Designing a minibinder against YjbR from Amycolatopsis

Target, the YjbR protein: MTDLEDLREIVLTLPATTEGTHFRRPAYLVDRRSFVGVQDDGRVSLTMAADQVAGVVAEDPAALAEVRRGDTPVGVTVELAKVDRARLAELVELSWRSKAPRRLLADREAGRRAGCGRAERRAR

Starting minibinder: QYITEDDIDAIFDELEEEYDPEEQAYAKRMIREMLRKGGKGGISEEDLLDVIEYAVFQYALANQ

Structure prediction before any mutation:
Amino acid sequence: MTDLEDLREIVLTLPATTEGTHFRRPAYLVDRRSFVGVQDDGRVSLTMAADQVAGVVAEDPAALAEVRRGDTPVGVTVELAKVDRARLAELVELSWRSKAPRRLLADREAGRRAGCGRAERRAR
Amino acid sequence: QYITEDDIDAIFDELEEEYDPEEQAYAKRMIREMLRKGGKGGISEEDLLDVIEYAVFQYALANQ
Repeated sequence: MTDLEDLREIVLTLPATTEGTHFRRPAYLVDRRSFVGVQDDGRVSLTMAADQVAGVVAEDPAALAEVRRGDTPVGVTVELAKVDRARLAELVELSWRSKAPRRLLADREAGRRAGCGRAERRAR
Repeated sequence: QYITEDDIDAIFDELEEEYDPEEQAYAKRMIREMLRKGGKGGISEEDLLDVIEYAVFQYALANQ
């Protein structure tokens, strides 16, 4: 399955993404906004758009759990040992999109429009 | 520029409607701790929003 090195490799392929630290633990930021954190227990936290959280958790409830602010989902935790690299890459992409500035998101959406992007689907 | 420990209450007064009192208390404590342990001049104004959002996310996670 995956480990922290797999996570690092995947995250650092994304546009404008950098490695940092929060409270002496690795964190990953797009531009200057963190979207990935590493927890003391080895779980990884990913910020995520509220409308996506329930769906990704339902697909893999043994590996993923919701993080909520009151009634609003704000992200997920991931047990890296329970997901494969392809799945981790998908989750990381969703997380990046939750924090990426609008111009980078628009650029990425435009590049994906020929292949049926998320924004194109929503516009229907 | 960089924020100091003295700035924290004023910052959260400006944000009082965005975070509930428990979230604010937790985030303030985390930021003060970060400022005390930070070796390179603290938290820049540019990074402040990220640090606050991170702290509030950590609070949410701790209370699941």

All structures and binding effects described here were predicted by computer, not measured in a laboratory.

1. Here's the takeaway for Phe57→Ile: predicted binding held steady. On the binder's third helix, Phe57 had rested against the target's strand residues Ser45, Thr47, Val67, Val74 and Gly75. The smaller isoleucine only grazed that patch, but binder Val51 and Ala55 picked up contacts with target Phe23, which may have compensated. The starting design remained the baseline.

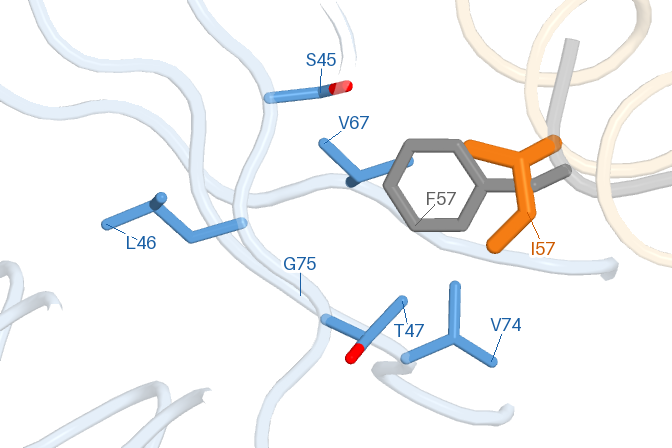
Phe57→Ile near Thr47, Val67 and Val74, with the old side chain gray, the new one orange and target residues blue. Dashes in these pictures mark polar contacts in a single prediction; the text counts only contacts that most of the models share.

2. With Glu53→Gln and Ala60→Tyr, the modelled interaction was essentially undisturbed. Glutamine gave up the salt bridges to target Arg33 and Lys99, while tyrosine extended position 60's packing from target Arg69 to Arg68. A loss and a gain may have cancelled, or neither mattered much. The baseline stayed.

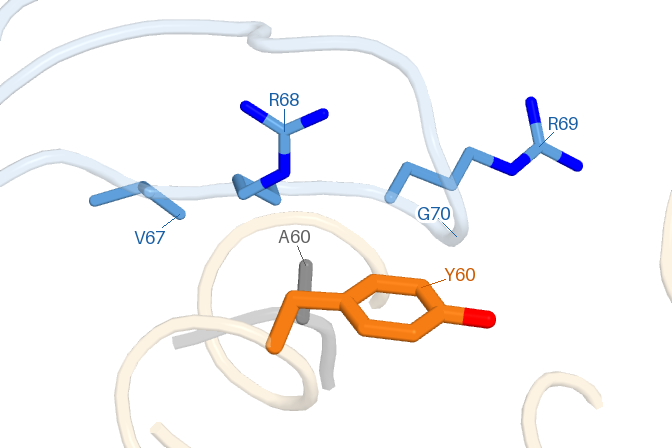
Ala60→Tyr beside target Val67, Arg68 and Arg69.

3. Looking at Glu18→Arg, Asp47→His, Phe57→Tyr and Gln64→Met, the computed verdict was strongly unfavorable. The candidate could not be placed reliably on the target and was dropped. In the baseline, Glu18 had made a backbone hydrogen bond with target Arg69, Asp47 had brushed target Arg32, and Gln64 had bonded to the backbone of target Arg68. No single substitution could be blamed.

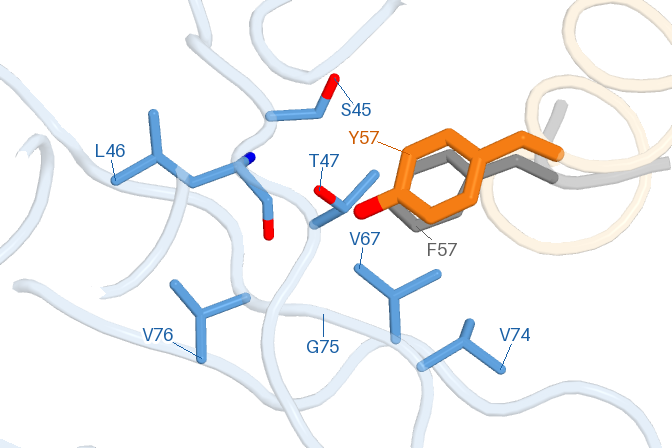
Phe57→Tyr among target Ser45, Thr47, Val67 and Val74.

4. The Glu53→Lys and Phe57→Tyr candidate was predicted to bind far more weakly than the baseline, again without a dependable binding position. Lysine put a positive charge where glutamate had paired with target Arg33 and Lys99. Tyrosine, shared with the previous candidate, added a hydroxyl that the partly hydrophobic patch might not accommodate. Neither was tested alone, and neither was kept.

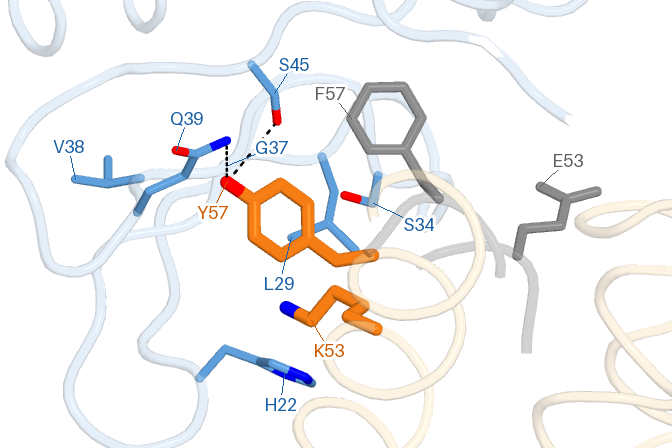
Phe57→Tyr and Glu53→Lys with target Ser34, Gln39 and Ser45.

5. For Asp50→Lys, the takeaway was that predicted binding barely moved. Aspartate, on the third helix, had hydrogen-bonded to target His22 and Ser34. Lysine instead formed a salt bridge and a backbone hydrogen bond with target Asp31, though it sat near the like-charged Arg32. This mixed surface apparently offered partners for either charge. The baseline was unchanged.

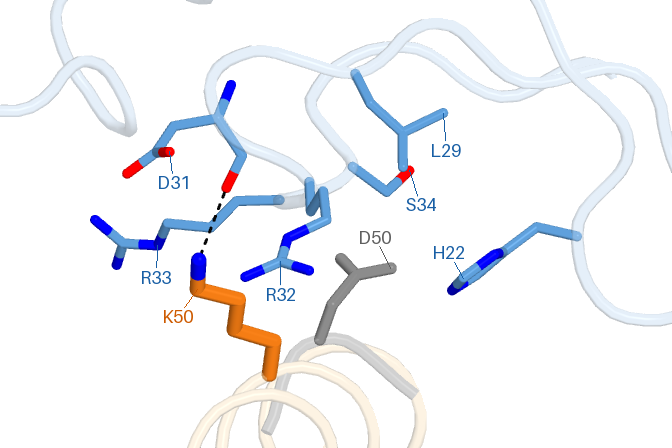
Asp50→Lys near target Asp31, Arg32 and Ser34.

6. Due to Tyr54→Trp and Leu61→Val, the modelled interaction was greatly reinforced. Tyr54 had leaned on target His22 and Phe23. Tryptophan kept those contacts and spread across the target strand from Ser34 to Gly37, also reaching Thr47. Valine stayed against target Gln39 and Val67, trading Thr77 for Ser45. The broader ring looked the likelier cause, although the substitutions came as a pair. Both entered the new baseline.

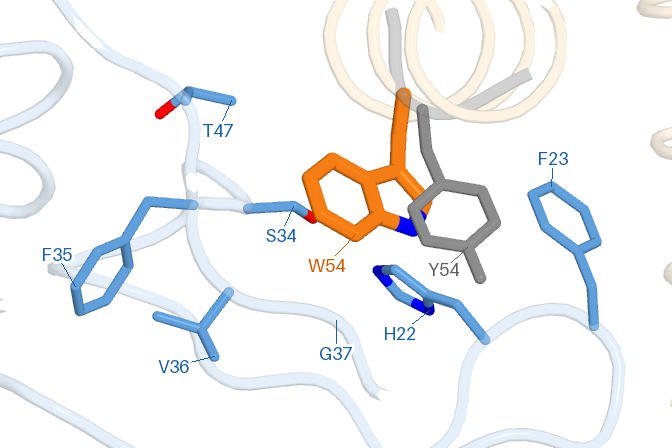
Tyr54→Trp with target His22, Phe23, Ser34 to Gly37 and Thr47.

7. For Asp50→Asn, the predicted binding verdict was neutral. The uncharged amide let go of target Ser34 and hydrogen-bonded to the backbone of target Arg32 instead. As with lysine, a different polar partner seemed to serve about equally well. The baseline kept its aspartate.

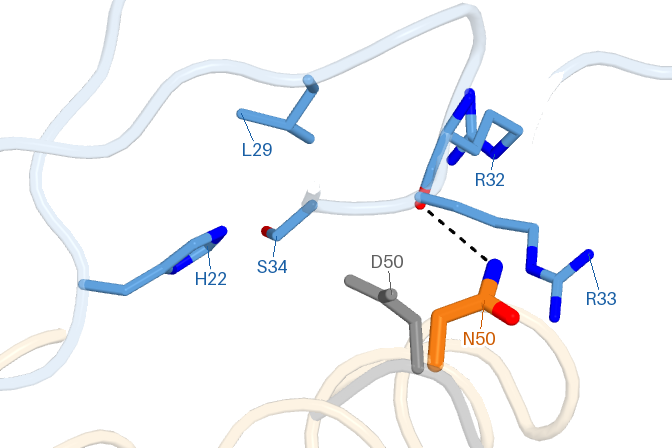
Asp50→Asn beside target Arg32, Arg33 and Ser34.

8. The Asp47→Trp candidate was expected to bind more weakly than the baseline. Asp47, early in the third helix, had formed a salt bridge with target Arg32. Tryptophan could only lie against that arginine, and binder Asp50 also lost its hold on target Arg33 and Ser34. Bulk was apparently a poor replacement for charge here, and the aspartate stayed.

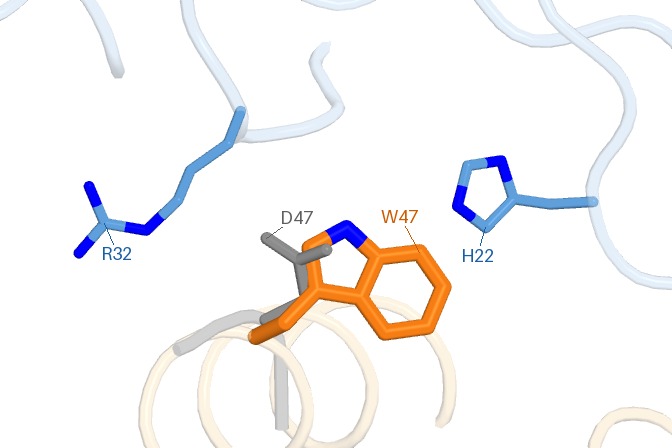
Asp47→Trp with target His22 and Arg32.

9. The takeaway for Trp54→Gly was that predicted binding deteriorated. With no side chain, position 54 merely skimmed target Ser34, and the ring's broad footprint vanished. Glycine also tends to destabilize helices. New contacts from the binder's second helix to target His22 and Phe23 did not make up the difference, so tryptophan was retained.

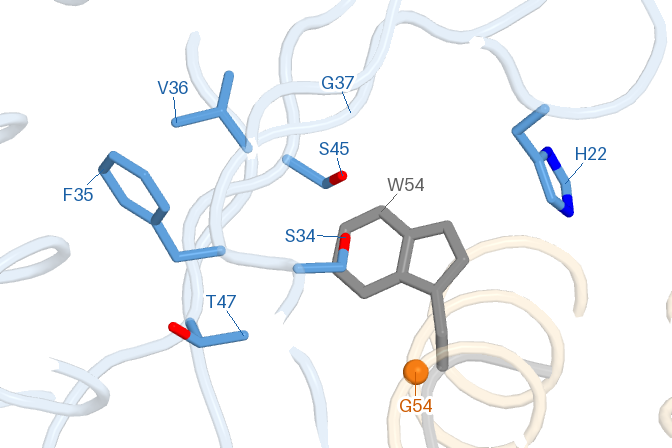
Trp54→Gly near target His22, Ser34 to Gly37 and Thr47.

10. With Lys37→Tyr and Trp54→Tyr, the computed interaction was undermined. Tyr37 removed a positive charge near target Arg24 but found no lasting partner. Tyr54 hydrogen-bonded to the backbone of target Val36, yet no longer reached target Phe23, Gly37 or Thr47. Alongside the glycine result, this suggested that coverage by the larger ring mattered, though Tyr37 may have contributed. The baseline stood.

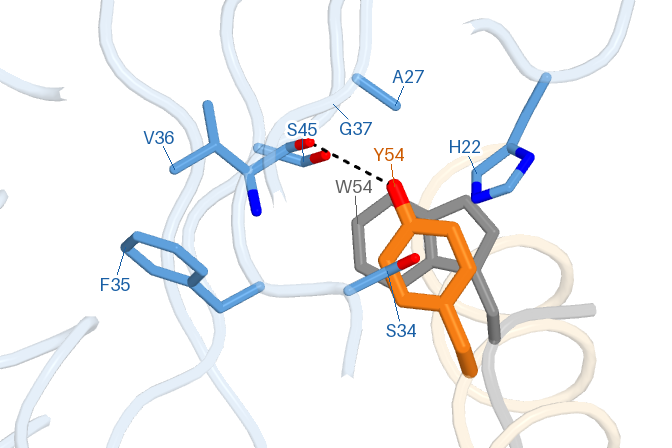
Trp54→Tyr with target His22, Ser34, Phe35 and Val36.

11. Looking at Phe57→His, the predicted verdict was unfavorable. Histidine kept contact with target Thr47 and Val74 but left Ser45, Leu46, Val67 and Gly75, and binder Gln58 lost its hydrogen bond to target Arg25. Since the smaller isoleucine had been tolerated on the earlier baseline, polarity seemed a likelier problem than size alone. Phenylalanine stayed.

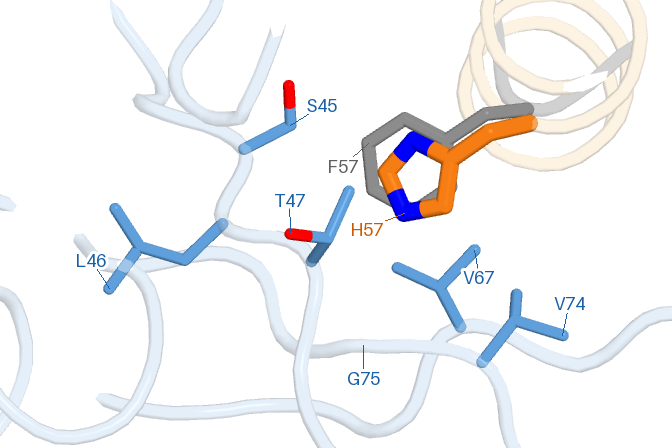
Phe57→His among target Ser45, Thr47, Val67 and Val74.

12. The Met34→Gln candidate was predicted to bind more strongly than the baseline. Both side chains, on the binder's second helix, packed against target Phe23, so the direct contact did not explain the gain. Binder Ile31 and Val51 now touched Phe23 too, and binder Lys37 lay against target Arg24, hinting at a snugger fit around this loop. This became the baseline.

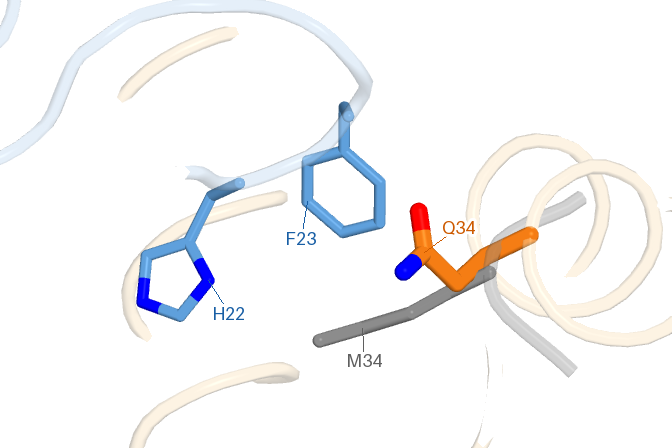
Met34→Gln beside target His22 and Phe23.

13. Here's the takeaway for Asp47→Leu and Phe57→Pro: predicted binding deteriorated sharply, and no trustworthy complex emerged. Leucine could not replace the salt bridge to target Arg32, while proline removed the aromatic ring and probably distorted the third helix. Their effects could not be separated, and both were discarded.

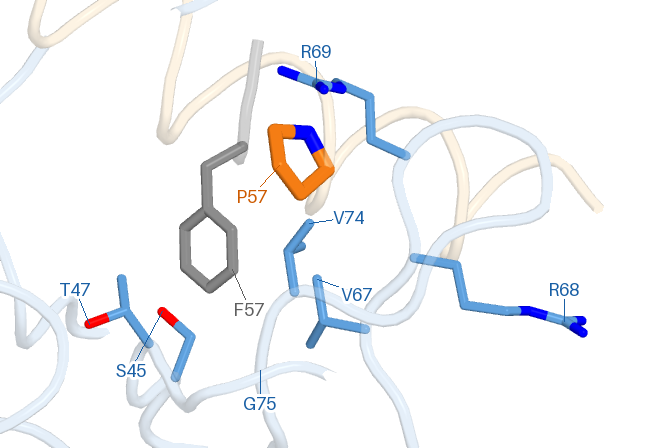
Phe57→Pro near target Ser45, Thr47, Val67 and Val74.

14. Due to Gln34→Phe, Asp50→Leu, Ala60→Val and Val61→Asp, the modelled interaction was severely undermined, leaving the binder's placement uncertain. Asp61 introduced a charge where valine had packed against target Gln39 and Val67, and Leu50 could not hydrogen-bond through its side chain. The bulkier residues at 34 and 60 might also have crowded the target. The cause remained unresolved, and the baseline stayed.

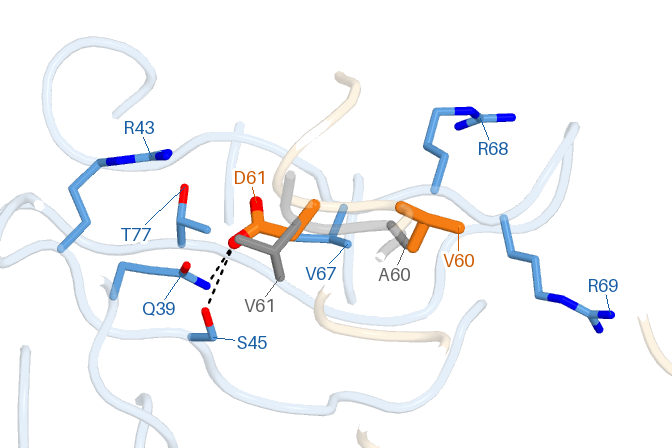
Val61→Asp and Ala60→Val with target Gln39, Val67, Arg68 and Arg69.

15. For Gln64→Arg, the computed binding verdict was unfavorable. The binder's terminal glutamine had hydrogen-bonded to target Arg43 and Thr77 and to the backbone of Ala65 and Glu66. Arginine kept the Thr77 bond but lost the others and brought a positive charge close to Arg43. The neutral amide seemed better suited and was kept.

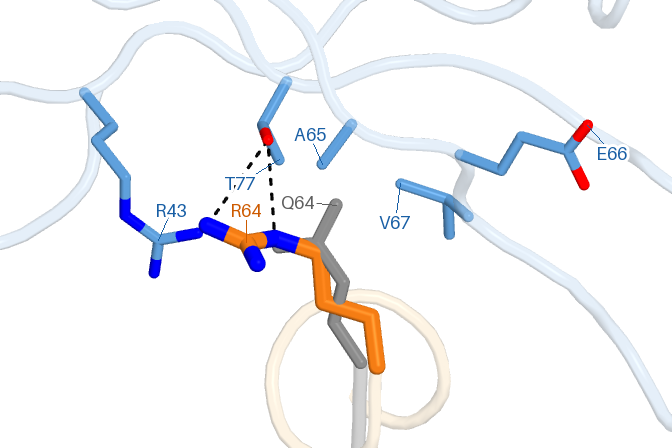
Gln64→Arg near target Arg43, Ala65, Glu66 and Thr77.

16. The Glu23→Met candidate was expected to bind far more weakly than the baseline. Glu23, on the binder's second helix, had formed a salt bridge with target Arg69, whereas methionine only packed against it. Binder Glu17 paired with the arginine instead, without rescuing the result, which suggested that the placement of the charge mattered. Glu23 stayed.

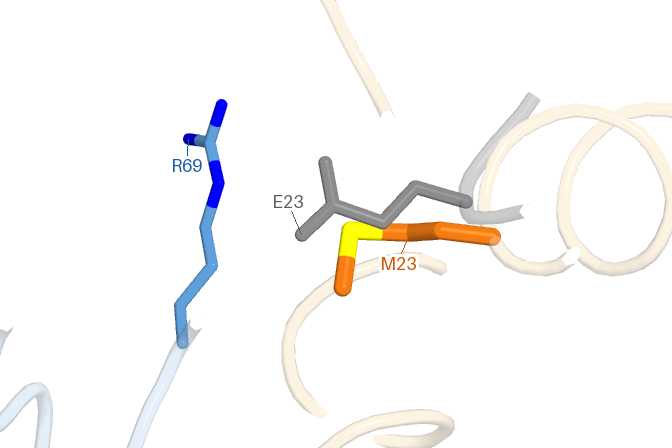
Glu23→Met beside target Arg69.

17. The takeaway for Glu33→Gln, Lys37→Asp, Ser44→Glu and Val51→Leu was that predicted binding improved. Asp37 turned a like-charge encounter with target Arg24 into a salt bridge, and Gln33 newly packed against the same arginine. Leu51 reached target His22 as well as Phe23, while Glu44 made no stable contact. Binder Gln34 also gained a hydrogen bond to the backbone of target Thr21. Better charge pairing and fuller packing both plausibly helped, though no substitution was isolated. All four were carried forward.

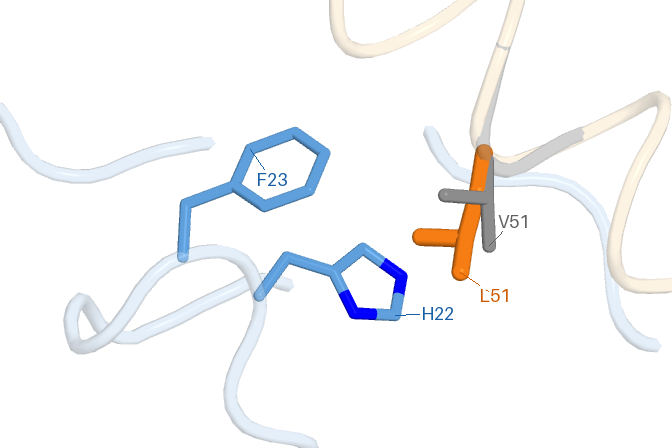
Val51→Leu with target His22 and Phe23.

That last candidate was the best overall, with a confidently modelled interface and far stronger predicted binding than the start. It carried Glu33→Gln, Met34→Gln, Lys37→Asp, Ser44→Glu, Val51→Leu, Tyr54→Trp and Leu61→Val.

Final minibinder: QYITEDDIDAIFDELEEEYDPEEQAYAKRMIRQQLRDGGKGGIEEEDLLDLIEWAVFQYAVANQ

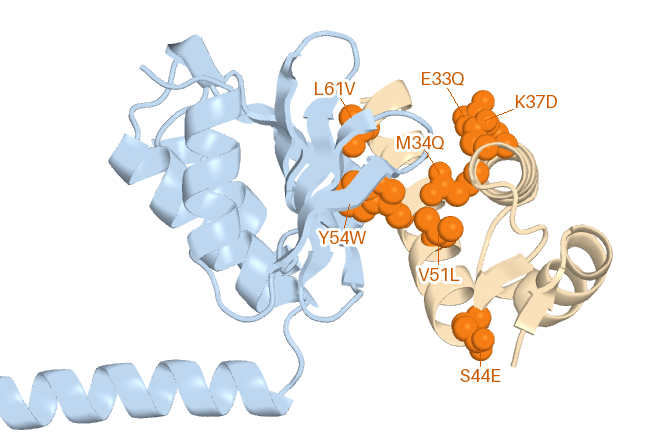
The final complex, with the target pale blue, the binder pale orange and side chains that differ from the start as orange spheres.

The predictions favored a hydrophobic center on the binder's third helix. Position 54 did best with tryptophan, spanning the target's His22–Phe23 region and the Ser34–Gly37 strand. Position 57 suited a nonpolar side chain against target Val67 and Val74, with Val61 alongside. Binder Met30, Ile31, Gln34 and Leu51 gathered around target Phe23, and glutamine was preferred to methionine at 34.

Around that center, the predictions favored acidic residues facing the target's arginines: Glu23 for Arg69, Asp47 for Arg32 and, less certainly, Asp37 for Arg24. The terminal Gln64 supplied neutral hydrogen bonding near target Arg43, while position 50 accepted several polar side chains.

They argued against replacing the acids at 23 or 47 with hydrophobic residues, shrinking Trp54, putting histidine at 57 or placing arginine at 64. Tyrosine or proline at 57, lysine at 53 and aspartate at 61 also deserved caution, although each appeared only in combination with other substitutions.